Changing a helical minibinder against a Hyphomicrobiales DNA-binding protein

The starting design is a 93-residue helical minibinder that has no reliably predicted place to sit on its target, a DNA-binding protein from Hyphomicrobiales, or possibly one domain of it. Nothing here is measured: every structure and every effect on binding is a computational prediction.

Target sequence: MQTIADIFDAFGGSSAVARVLGVGASTASEMKRRGNIPPKYWMGIVEGAKRLDLPGVTYEALAKIHAGAVGGAPGAVSDQAPEASEAAQ

Starting binder sequence: SSPLEAEDEEAAKKIKRRLIRIAEELLDIAIAVSKRGKSEEVQEEIRRRLEVLKKMLESLKEKAKKHGAEELIEMAEALEEYVEYLKKLIESQ

Each trial mutates the parent, meaning the best design so far, and is compared with it. Mutations are always in the binder.

The first trial combines E24L in helix 1 with L79V in helix 3, and is predicted to be worse than the parent. One mutation trades a charge for a hydrophobic group, and the other shortens a hydrophobic side chain. Neither design has a dependable pose, so contacts cannot explain the decline. The parent stays.

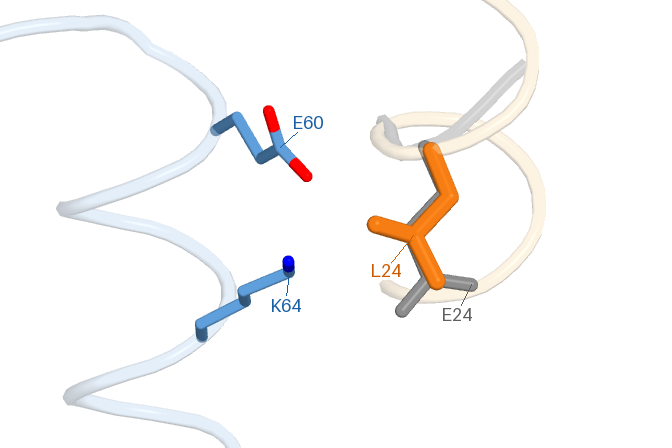
E24L near target E60 and K64, with the parent laid onto the new pose; old side chains are gray, new ones orange and target residues blue. Here and below, any dashes link polar atoms that lie close in one sampled model; the text goes by what most predictions agree on, which may be fewer bonds.

Next come I31V in helix 1 and E74Q in helix 3, which add up to a neutral change in predicted binding. They remove a methylene group and a negative charge, but the binder still finds no settled position, so we learn little about either site. Neither is kept.

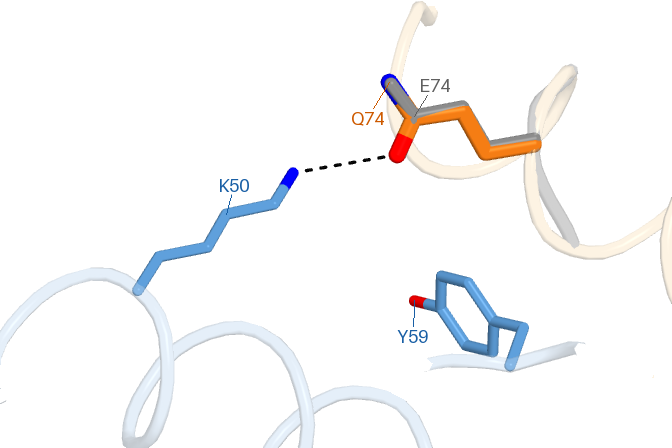
E74Q near target K50 and Y59, with the parent laid onto the new pose.

The next trial joins A23Y and S34P in helix 1 with E81Q in helix 3. Put simply, this binder is expected to stick less tightly. Proline could disturb the helix and tyrosine adds considerable bulk, but without a trustworthy pose these remain guesses. All three are dropped.

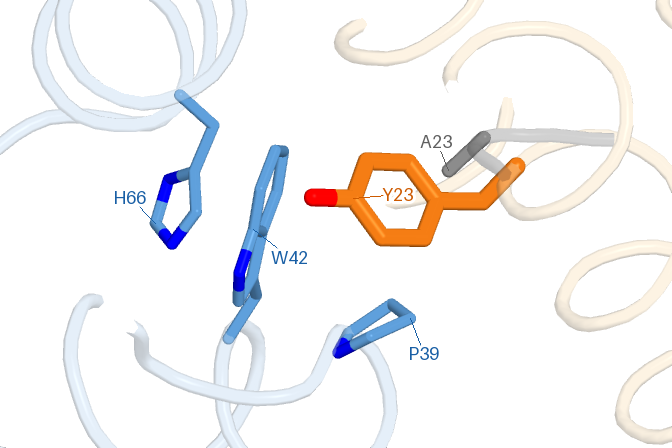
A23Y with target P39, W42 and H66.

With K16E, E45R and E71S, one in each helix, the binder is expected to bind far more tightly. A definite pose now emerges. Binder E16 lies against target M43, binder S71 hydrogen-bonds to target E47 and Y59, and binder R45 makes no consistent contact. A glutamate at 71 would plausibly repel target E47, whereas serine's small hydroxyl can donate a hydrogen bond to it. That is an attractive explanation, but the three mutations are not tested separately. All are carried forward.

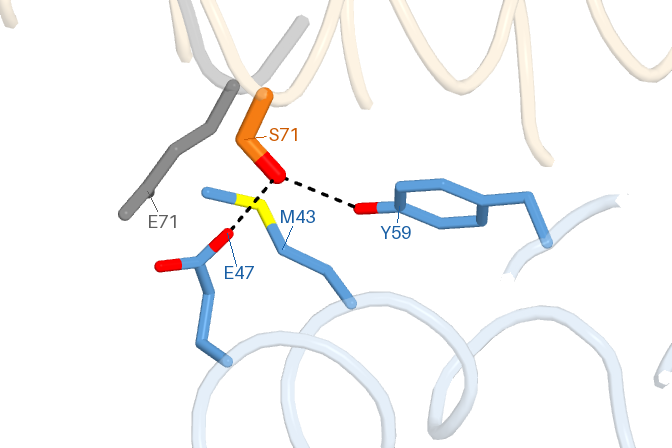
E71S with target M43, E47 and Y59.

For E16D in helix 1 with L72M in helix 3, predicted binding deteriorates relative to this new parent. Both positions face target M43. The shorter aspartate only grazes it, where glutamate rested against it, while methionine at 72 makes fuller contact than leucine did. The pose also shifts. The gain at 72 may fail to offset the loss at 16, or may itself displace the binder. The parent stays.

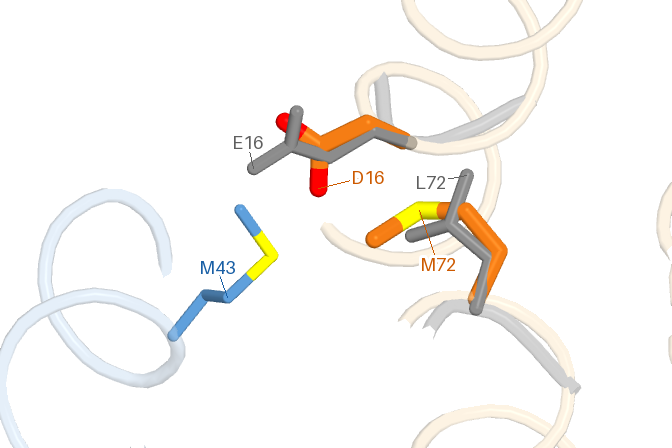
E16D and L72M beside target M43, with the parent laid onto the new pose.

Carrying A23P alone, the modelled complex appears far less stable than the parent's. Binder A23, in helix 1, sits against target P39, and with proline there the pose becomes uncertain. Proline lacks the backbone NH needed for helical hydrogen bonding, so it probably distorts the helix just where it meets the target. Alanine is retained.

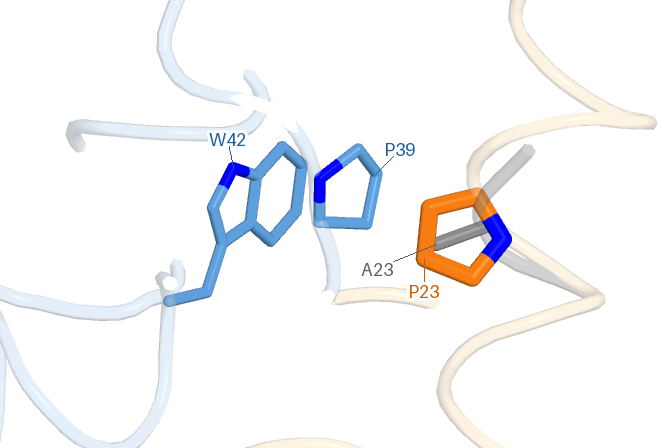
A23P near target P39 and W42, with the variant laid onto the parent's pose.

R36I, in a loop, together with M75I, in helix 3, is predicted to be far worse than the parent. Binder R36 had no lasting contact, but binder M75 lay against target Y59, and the variant cannot be placed reliably. Flexible methionine can mold itself to an aromatic ring, while isoleucine branches near the backbone and reaches less far. That makes 75 the likelier culprit, though the loop mutation may contribute. Neither is kept.

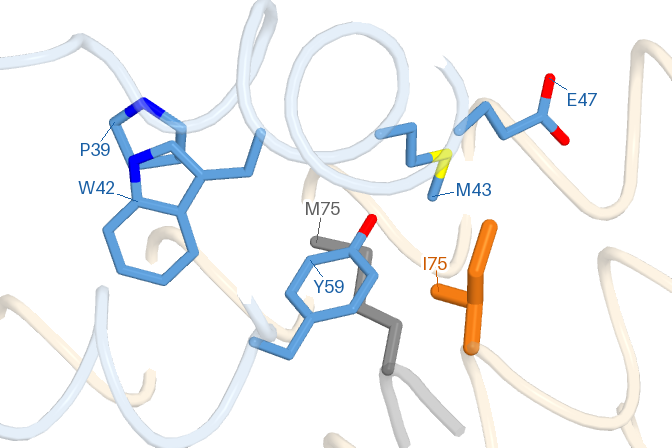
M75I with target P39, W42, M43, E47 and Y59.

E74Q and A78N, both in helix 3, amount to a large predicted setback. In the parent, binder E74 forms a salt bridge with target K50 and leans on target Y59, although it is also near the like-charged target E47. Binder A78 nestles against target Y59 and E60. The variant has no dependable pose. Glutamine cannot form the salt bridge, and asparagine may crowd a space that suits alanine. The earlier neutral trial containing E74Q is little guide, since that parent had no defined interface to lose. Both are discarded.

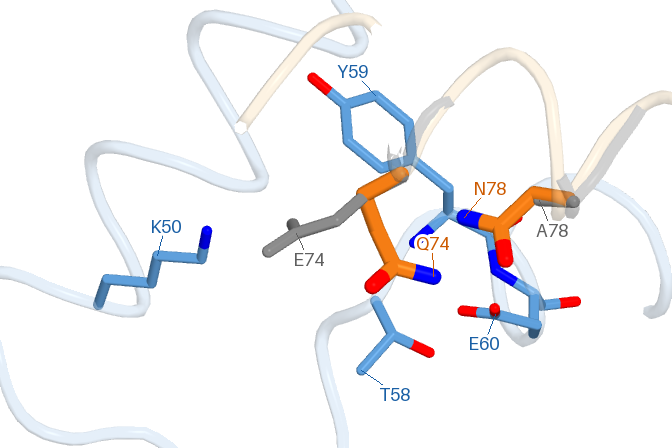
E74Q and A78N near target K50, T58, Y59 and E60, with the variant laid onto the parent's pose.

Now take E24H and A30G in helix 1, with R36K in the loop. In plain terms, the binder is predicted to hold on less tightly. Histidine at 24 keeps the contact with target P39, and position 36 still has no stable partner. Glycine at 30, however, only brushes target V70, which alanine met more fully. The pose shifts, and binder S71 loses its hydrogen bond to target Y59. Glycine's missing methyl group and weak preference for helices could be responsible, but no mutation is isolated. The parent stands.

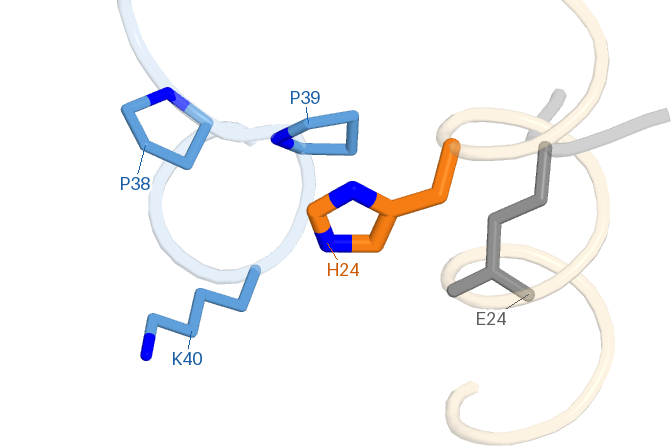
E24H with target P38, P39 and K40.

With I20K in helix 1 and E74W in helix 3, the binder is expected to bind far less tightly. Binder I20 had rested on target P39 and K40, so lysine replaces a hydrophobic contact and could bring two positive charges together. Tryptophan at 74 gives up the salt bridge to target K50 and adds a large ring. Either could account for the pose becoming unreliable, and neither is kept.

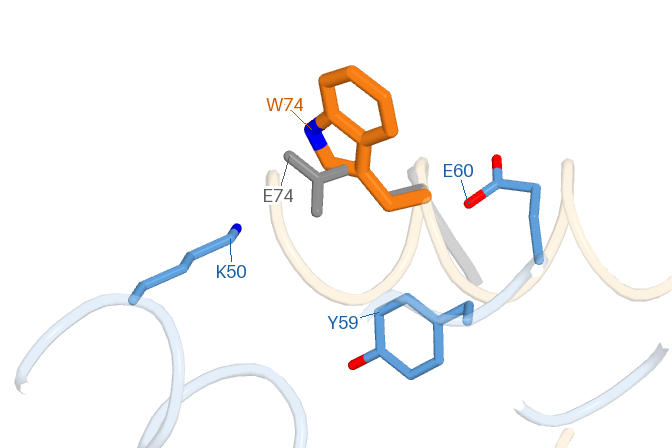
E74W near target K50, Y59 and E60, with the variant laid onto the parent's pose.

For E16Q in helix 1 with E81M in helix 3, predicted binding improves greatly over the parent. Glutamine has glutamate's length and preserves the contact with target M43. Binder E81 sat close to target E60, an acid facing an acid, and methionine now lies against that residue without a charge. Relief of this repulsion is the most visible explanation, though neutralizing position 16 may help too. Both mutations enter the parent.

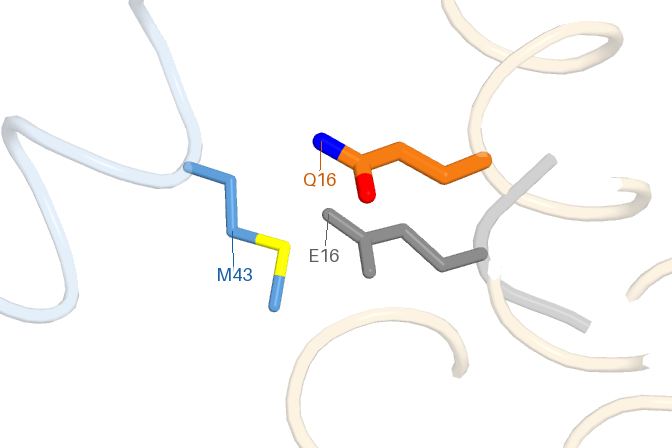
E16Q with target M43.

Carrying I31V in helix 1 and L72K in helix 3, the complex appears far less stable in the prediction. Valine no longer holds isoleucine's contact with target V70. Lysine at 72 touches target M43 more than leucine did, but other interactions disappear: binder I20 with target P39, binder A30 with target V70, and the hydrogen bond from binder S71 to target E47. As in the trial with L72M, more contact at 72 accompanies a poorer design, so inspect the whole interface. The parent is unchanged.

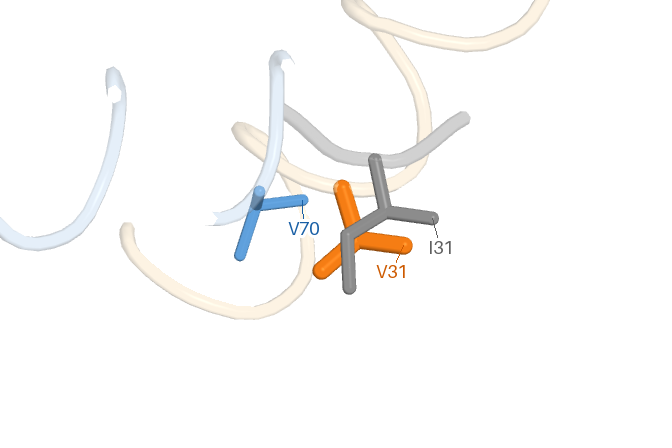
I31V with target V70.

L79K, alone in helix 3, is predicted to be far worse than the parent. Binder L79 only skims target W42, yet replacing it leaves no credible pose. So light a contact hardly explains the loss. The leucine may help hold the binder's own helices together, where a charge would be costly, and the poorer first trial containing L79V is compatible with that. Leucine stays.

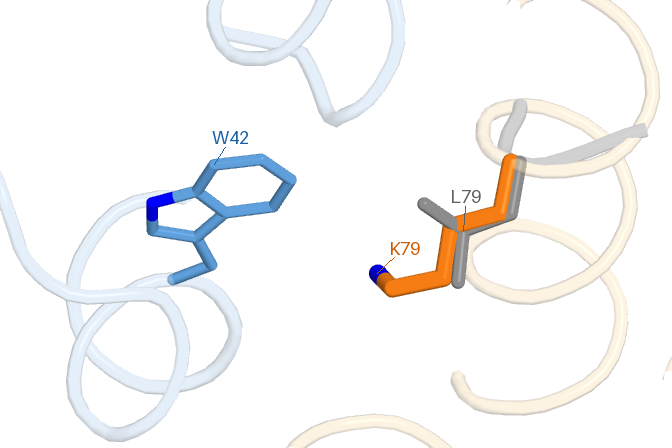
L79K near target W42, with the variant laid onto the parent's pose.

I20L in helix 1, with L72F and M81R in helix 3, adds up to a large setback in predicted binding. In the parent, these positions meet target P39 and K40, graze target M43, and rest on target E60, respectively. The variant cannot be positioned with confidence. Arginine might seem a natural partner for E60, but any benefit could be hidden by the altered branching at 20 or the bulky ring at 72. All three are dropped.

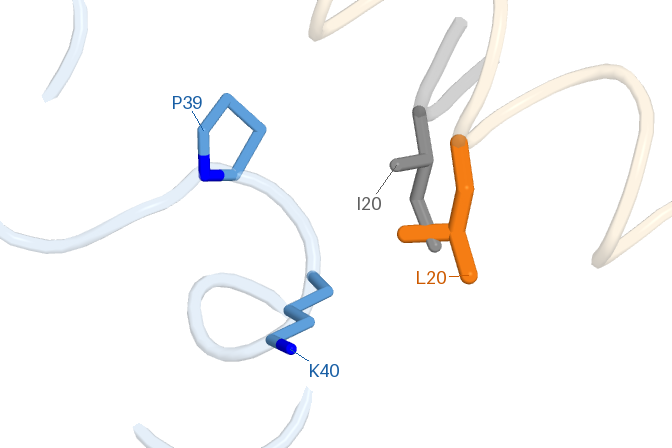
I20L with target P39 and K40.

Another trial combines E24R and L27Q in helix 1 with Y85F in helix 3. Simply put, this binder is expected to stick far less tightly. It adopts a different pose. Position 24 moves from target P39 to E60, position 27 from target P39 and H66 to T58, and position 85 from target A67 to M43 and E47. Making the hydrophobic 27 polar may undermine the original arrangement, though the charge reversal or lost hydroxyl could also matter. The parent remains.

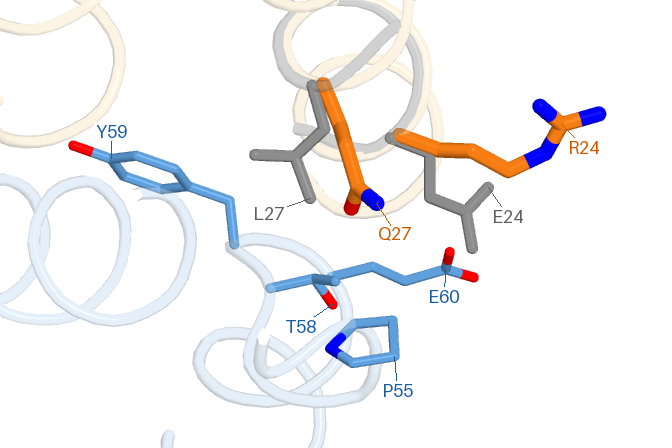
L27Q and E24R near target P55, T58, Y59 and E60, with the parent laid onto the new pose.

With A30N alone, in helix 1, the binder is expected to bind more tightly. Asparagine keeps alanine's contact with target V70, while binder Y82 loses its contact with target A63, so the contacts do not explain the gain. A somewhat larger side chain may fit better here, which would agree with the poorer trial containing glycine. A30N is kept.

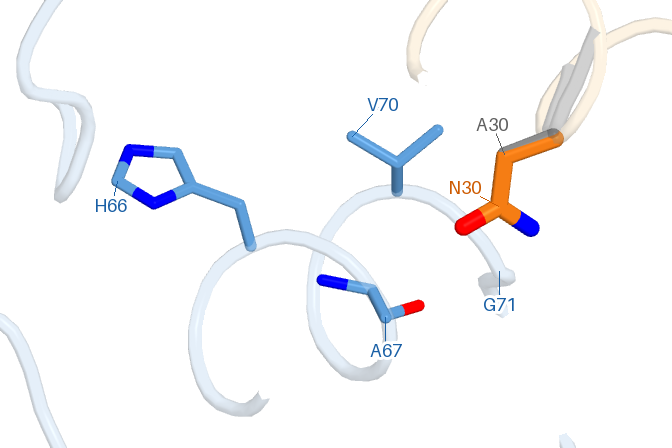
A30N near target H66, A67, V70 and G71, with the parent laid onto the new pose.

This is the best design overall. It carries K16Q, A30N, E45R, E71S and E81M, has a confidently modelled interface, and is predicted to bind far better than the start.

Final binder sequence: SSPLEAEDEEAAKKIQRRLIRIAEELLDINIAVSKRGKSEEVQERIRRRLEVLKKMLESLKEKAKKHGAESLIEMAEALEMYVEYLKKLIESQ

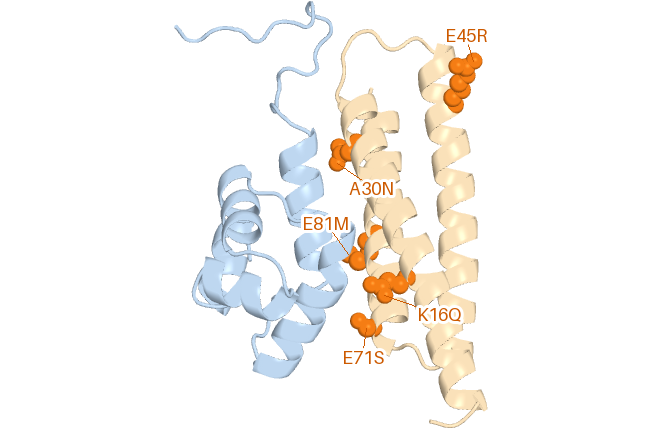
The final complex, with the target pale blue, the binder pale orange and side chains that differ from the start as orange spheres.

The predictions favor a binder that lays helices 1 and 3 across the target's helical surface. On helix 1, they favor glutamine at 16 against target M43, and hydrophobic I20, small A23 and hydrophobic L27 around target P39, which binder E24 also touches. Binder N30 and I31 cover target V70.

On helix 3, the favored arrangement has a small hydroxyl at 71 bonding to target E47 and Y59, and an acid at 74 pairing with target K50. Flexible M75 and small A78 meet target Y59, while uncharged M81 meets target E60. Leucines remain at 72, beside target M43, and at 79, and binder Y82 and Y85 lie against target A67.

The clearest things to avoid are proline at 23 and lysine at 79, each tested alone. With less certainty, because the mutations came in groups, the predictions also disfavor acids at 71 and 81, losing the acid at 74, shortening 16 or 31, and putting polar or charged side chains at 20 or 27.